# Varying a nanobody against the RasGAP PH domain

The target is the PH domain of bovine Ras GTPase-activating protein 1: NIVKKGYLLKKGKGKRWKNLYFILEGSDAQLIYFESEKRATKPKGLIDLSVCSVYVVHDSLFGRPNCFQIVVQHFSEEHYIFYFAGETPEQAEDWMKGLQAFCN

The starting nanobody, numbered sequentially like the target: QVQLQESGGGLVQAGGSLRLSCAASGFTVSELYMGWYRQAPGKEREFVAAIFVDGDTVYADSVKGRFTISRDNAKNTVYLQMNSLKPEDTAVYYCAAAWESDDADRYYWGQGTQVTVSS

Backbone model:
């Protein structure tokens, strides 16, 4: 079932931020993302939230407010981190709350 | 093959200074994002300082003006010079290297070095 959907900024390589379309699927605890809503039949990527944690990111790291991260926990010294930003504090908070409900 | 070894931690009085080192092997420090993070007991790991490939540096507001990140390419080592230390700087300090991508950044972490600042 779809718990939440909409656009959110996602950090790419370097200093780029992309406005991508996200679907939070509750049954499998997945965050699936697409290039746009119109192209939501070809996923760009998928994050398994059951092995993730969600944290606020301090503004100073990227010089941008309303940032948060999803940290994928591997059972080693390696961690994979996805970075996101809301256009407003409220958007970022709503997304974080929705995502945190599915994280272990 | 990839290794990060932190050193230089210890016990120091407030107002004092410490220099942390992060010796890297298996990659070249000048070719990656390198950063320092810290984690106090009962708190989340937080960003402290980073040096980007192009040499730009960024700092958390709480340490700006007191801490300086630098790298020595000949020794393949990154440093954190910590001056005017405060008790709230007490934490385990971790060195991190990050391989950036369009999806996720892959972070590799050292084991950490304890910094304890007494009042």

Nothing here was measured; all structures and outcomes are computed predictions.

## CDR3 and its neighboring loops

Should the binder's D102->K be considered a gain in binding? No, it is predicted to lose binding. In CDR3, D102 forms a salt bridge with target R16 and hydrogen bonds with K10 and the K13 backbone. The variant cannot be placed reliably, perhaps because this basic patch repels lysine.

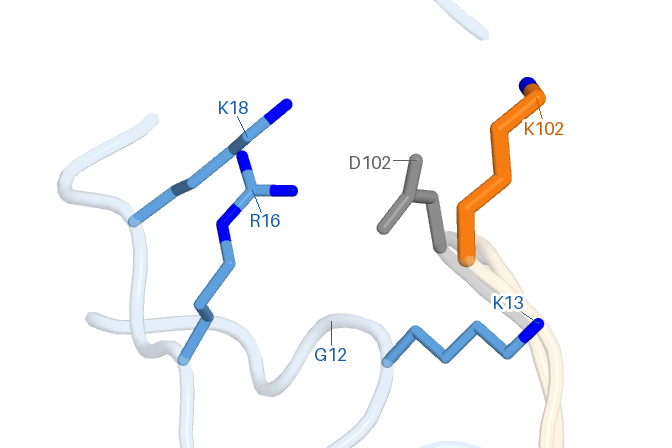
D102->K near target K13, R16 and K18, with the old side chain gray, the new one orange and target residues blue. Each close-up shows one of several predicted models, with close polar atoms joined by dashes; the text goes by what most predictions agree on, which may be fewer bonds.

Briefly, what does A104->P do? It greatly impairs predicted binding. CDR3's A104 rests against target Y80 and F82, and with proline the binding mode becomes uncertain. The rigid ring may distort the backbone just where binder D105 pairs with target I81.

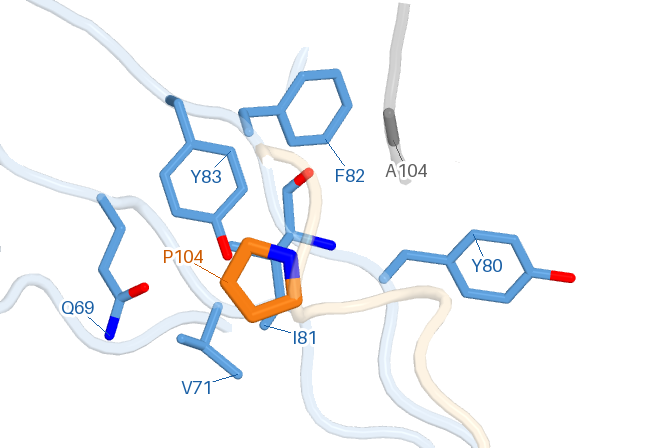
A104->P laid onto the earlier pose, near target Y80, I81 and F82.

What's the likely effect of Y33->F, V58->T and E100->Q together? A large predicted gain, making this the working design. In CDR1, F33 settles against target L61, which the tyrosine only grazed. In CDR2, threonine keeps valine's shape but adds a hydroxyl that hydrogen-bonds to the L61 backbone. In CDR3, Q100 gives up a salt bridge with target K11. Binder F52 also gains contact with target K15 and F62. A closer fit around L61 may outweigh the lost charge pair, though no single change can take the credit.

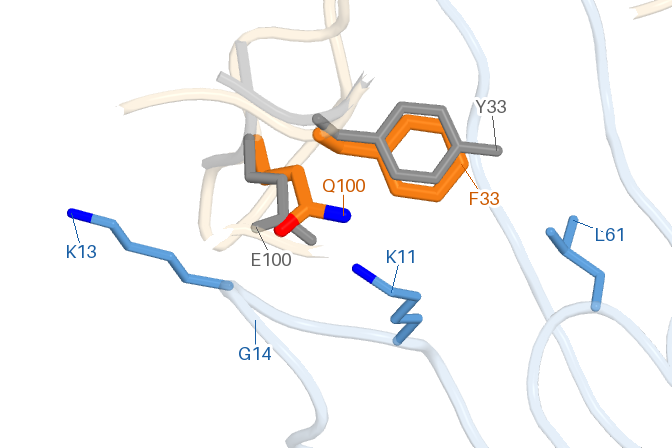
E100->Q and Y33->F, with target K11, K13, G14 and L61.

## Along the target's strands

Does Y107->S retain, exceed or fall short of the working design's binding? It is predicted to fall far short. CDR3's Y107 lies against target I81 and Y83 and hydrogen-bonds to Y83. Serine keeps the backbone pairing with target H79 and adds a hydrogen bond there, but that apparently cannot replace the ring.

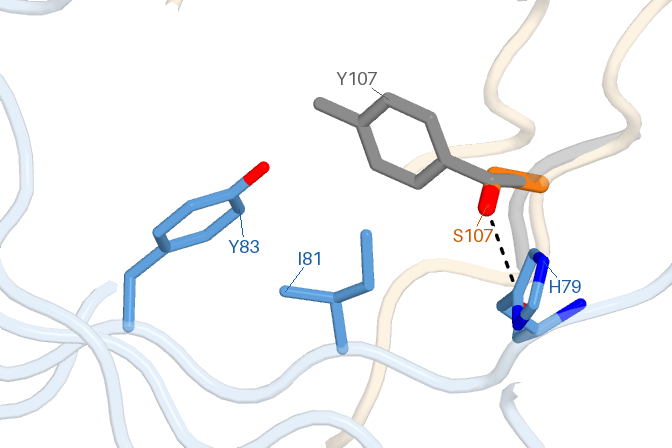
Y107->S beside target H79, I81 and Y83.

Do F33->Y, D102->W and Y108->R add up to a gain? No, predicted binding drops sharply, and the nanobody has no dependable placement. The changes affect F33's contact with target L61, D102's salt bridge with target R16, and CDR3 residue Y108's contact with target E77. Trading an acid for a bulky ring is a plausible cause, but it is not isolated.

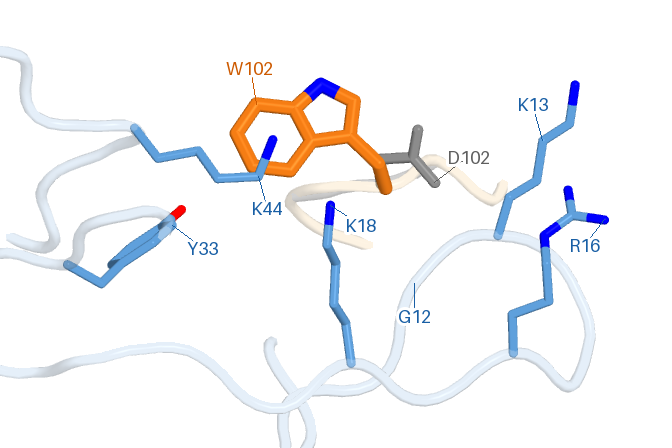
D102->W near target K13, R16 and K18.

In short, how do T58->W, S101->Y and R106->Y affect binding? They badly impair it in the model. T58 hydrogen-bonds to the target's L61 backbone, while in CDR3, S101 pairs with the target's K13 backbone and R106 forms a salt bridge with target E78. Large aromatics may crowd these sites, though the structure is too uncertain to tell.

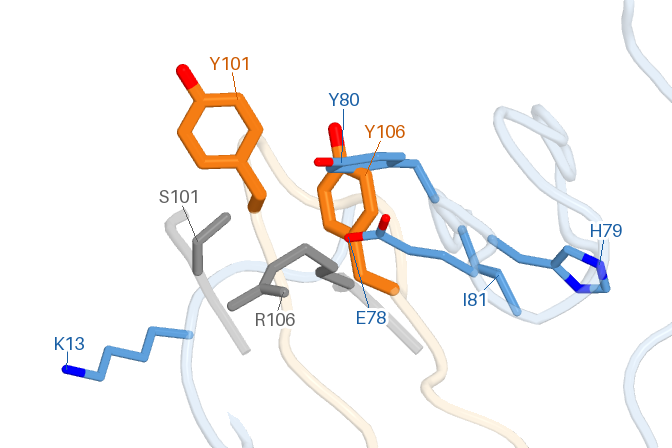
R106->Y and S101->Y laid onto the earlier pose, near target K13, E78 and Y80.

What should we expect from R106->Y alone? A large predicted loss. Tyrosine still leans on target Y80 but no longer engages E78. Arginine offers both a long stem to lie along the ring and a positive tip for the acid, and this step suggests that the tip matters.

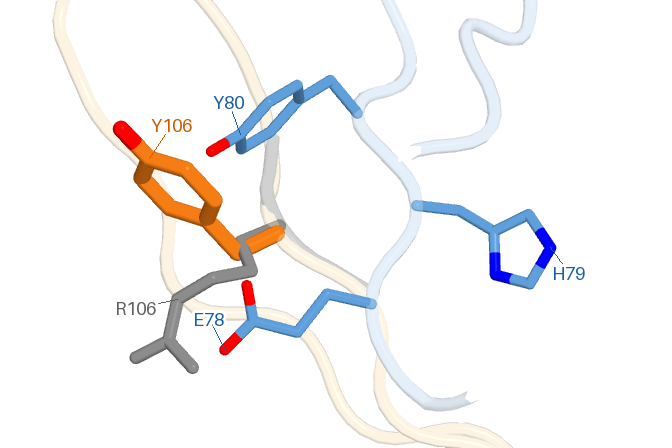
R106->Y beside target E78, H79 and Y80.

Does a variant with D102->L, Y107->V and Y108->N match, beat or trail the working design? It trails far behind in predicted binding, with no settled position on the target. Leucine cannot form D102's salt bridge with target R16, and the other changes remove rings that met target I81, Y83 and E77. Any of these could contribute.

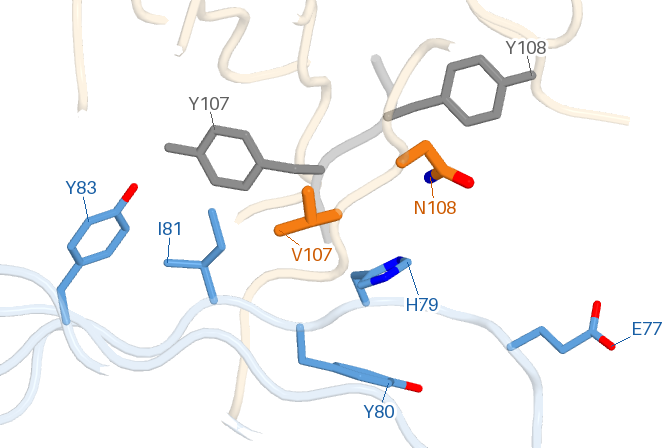
Y107->V and Y108->N near target E77, I81 and Y83.

Does D103->N count as a gain? No, the prediction is roughly neutral, and the working design keeps D103. Either residue at this CDR3 position hydrogen-bonds to the target's Y33 and, through its backbone, to target K10. The negative charge therefore seems dispensable here.

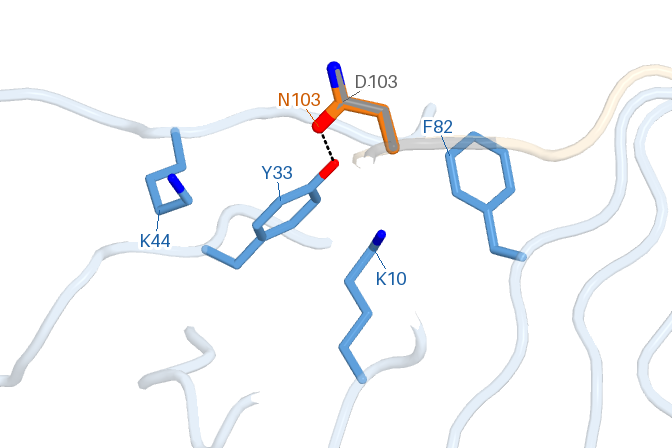
D103->N with target K10, Y33, K44 and F82.

Briefly, what do Q100->R, D102->Q and A104->V do? They severely impair predicted binding and leave the pose unresolved. Q100 only skims target K11, K13 and G14. Arginine there adds positive charge near lysines just as position 102 loses its acid, and valine may be too bulky for alanine's place against target Y80 and F82.

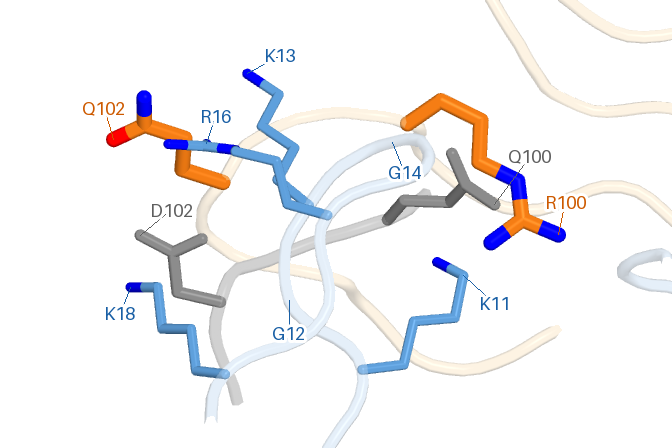
D102->Q and Q100->R laid onto the earlier pose, near target K11, K13 and R16.

What's the likely result of R106->W? A large loss in predicted binding. Tryptophan might in principle stack on target Y80, but it cannot replace the salt bridge with E78. The model finds no convincing pose, so this explanation leans on the earlier tyrosine variant.

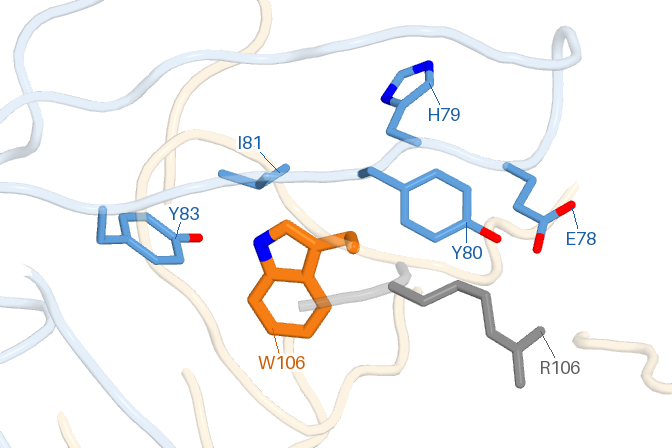
R106->W laid onto the earlier pose, near target E78 and Y80.

Do D103->P, D105->S and Y107->R preserve, raise or lower binding? They are predicted to lower it greatly, and the new contacts cannot be trusted. Proline cannot make D103's hydrogen bond to target Y33, serine cannot make D105's salt bridge with target K11, and arginine brings charge to the ring's site on target I81 and Y83.

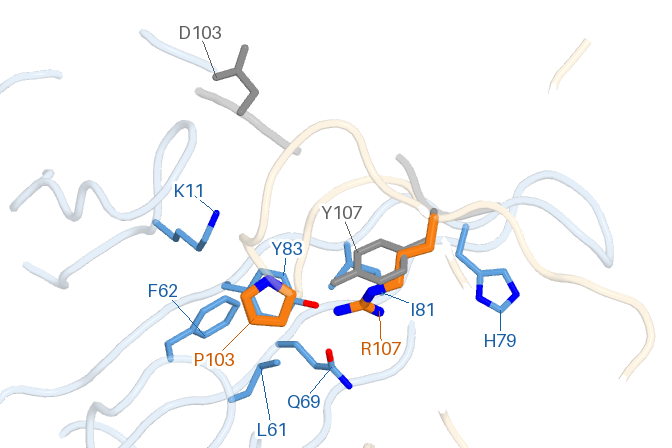
Y107->R and D103->P laid onto the earlier pose, with target K11, H79, I81 and Y83.

## The flanks of CDR3, and CDR2

Should W99->E be considered a gain? Yes, it gains predicted binding and joins the working design. Neither residue at this CDR3 position touches the target consistently. Elsewhere, binder R106 gains a hydrogen bond to target Y80 and loses its snug fit against E78 while keeping the salt bridge. Binder Y108 and W109 lose contacts with target E77. These shifts do not clearly explain the gain, which may come from an effect on loop shape.

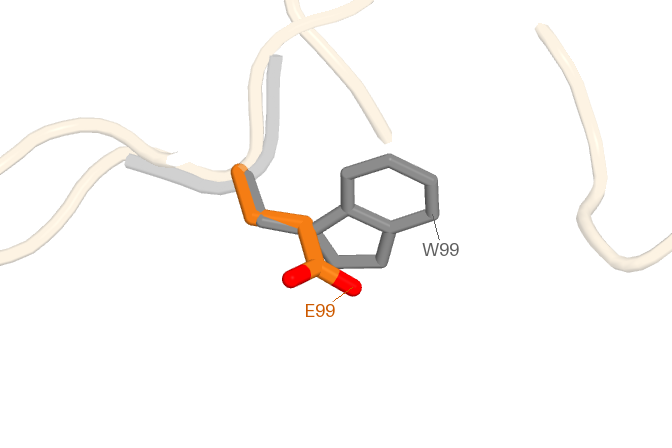
W99->E, with no target residue close enough to draw.

In short, how do Y59->T, S101->Q and Y107->L affect binding? They strongly impair it in the model, leaving the placement in doubt. CDR2's Y59 and CDR3's S101 bond through their backbones to target S60 and K13 respectively, which other residues could in principle do. Leucine is greasy but lacks the ring and hydroxyl that Y107 presents to target Y83, making it a reasonable suspect.

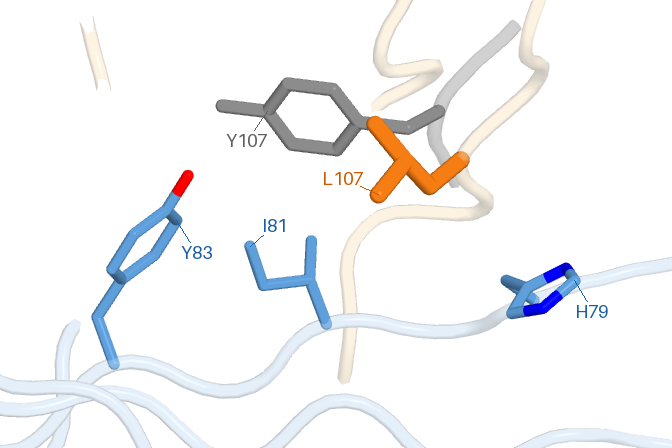
Y107->L beside target H79, I81 and Y83.

What's the likely effect of A50->Y, T58->V and Y107->H? A large predicted loss, with no clear binding mode. CDR2's A50 just brushes target L61, and tyrosine may not fit there. Valine removes the hydroxyl T58 offers the L61 backbone, while histidine, smaller and more polar than tyrosine, may cover target I81 and Y83 poorly.

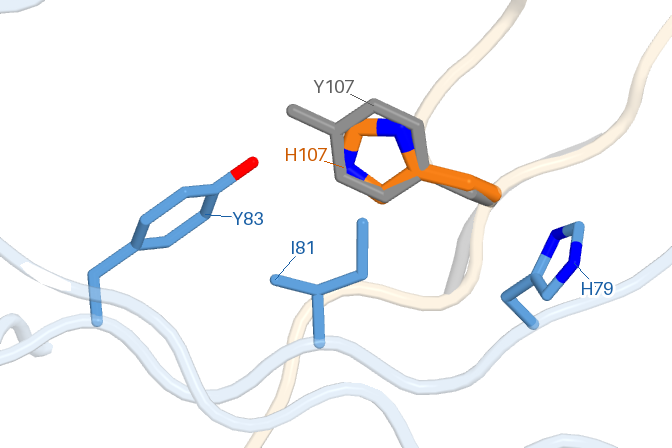
Y107->H beside target H79, I81 and Y83.

Does a variant with S101->N, D105->S and R106->K retain, exceed or fall short of the working design's binding? The prediction puts it far short. N101 loses the backbone pairing with target K13. S105 still pairs with target I81 but lets go of K11 and Y83. K106 keeps the salt bridge with target E78 but not the hydrogen bond to Y80. Contacts also slip at binder F52, T58 and A104, so the damage appears spread out.

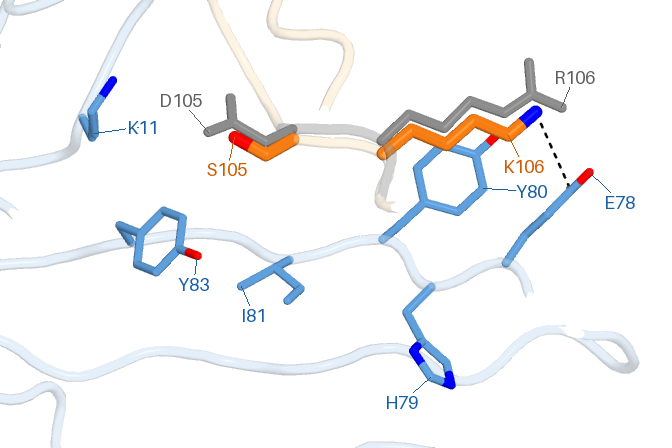
D105->S and R106->K near target K11, E78, Y80 and Y83.

## The whole interface

The best design carries Y33->F, V58->T, W99->E and E100->Q: QVQLQESGGGLVQAGGSLRLSCAASGFTVSELFMGWYRQAPGKEREFVAAIFVDGDTTYADSVKGRFTISRDNAKNTVYLQMNSLKPEDTAVYYCAAAEQSDDADRYYWGQGTQVTVSS

Its predicted binding is far better than the start's, and its interface is modelled with moderate confidence.

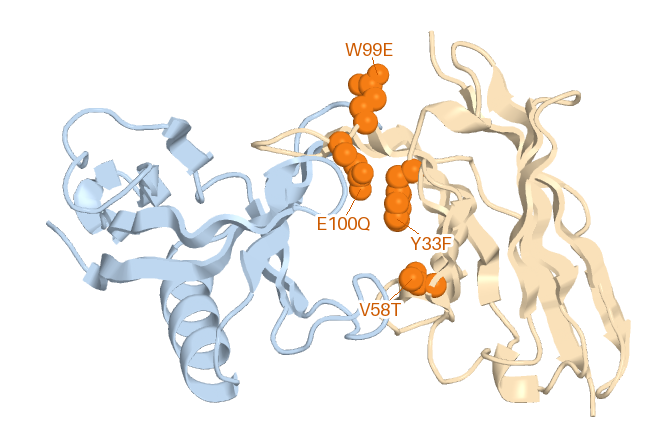
The final complex, with the target pale blue, the binder pale orange and side chains that differ from the start as orange spheres.

The predictions favor a CDR3 that pairs its backbone with the target's strands, joining binder S101, D105 and Y107 to target K13, I81 and H79. Single changes give the clearest side-chain preferences: aspartate over lysine at 102 by the basic patch, alanine over proline at 104, arginine over aromatics at 106 for target E78 and Y80, and tyrosine over serine at 107 for target I81 and Y83. Position 103 accepts aspartate or asparagine, and 99 does better with glutamate than tryptophan, probably indirectly.

Combined changes support, less directly, phenylalanine at 33 and threonine at 58 around target L61, and an acid at 105 for target K11. The modelled interface argues against bringing positive charge to the basic patch, putting proline in the paired stretch of CDR3, or giving up the tyrosine at 107.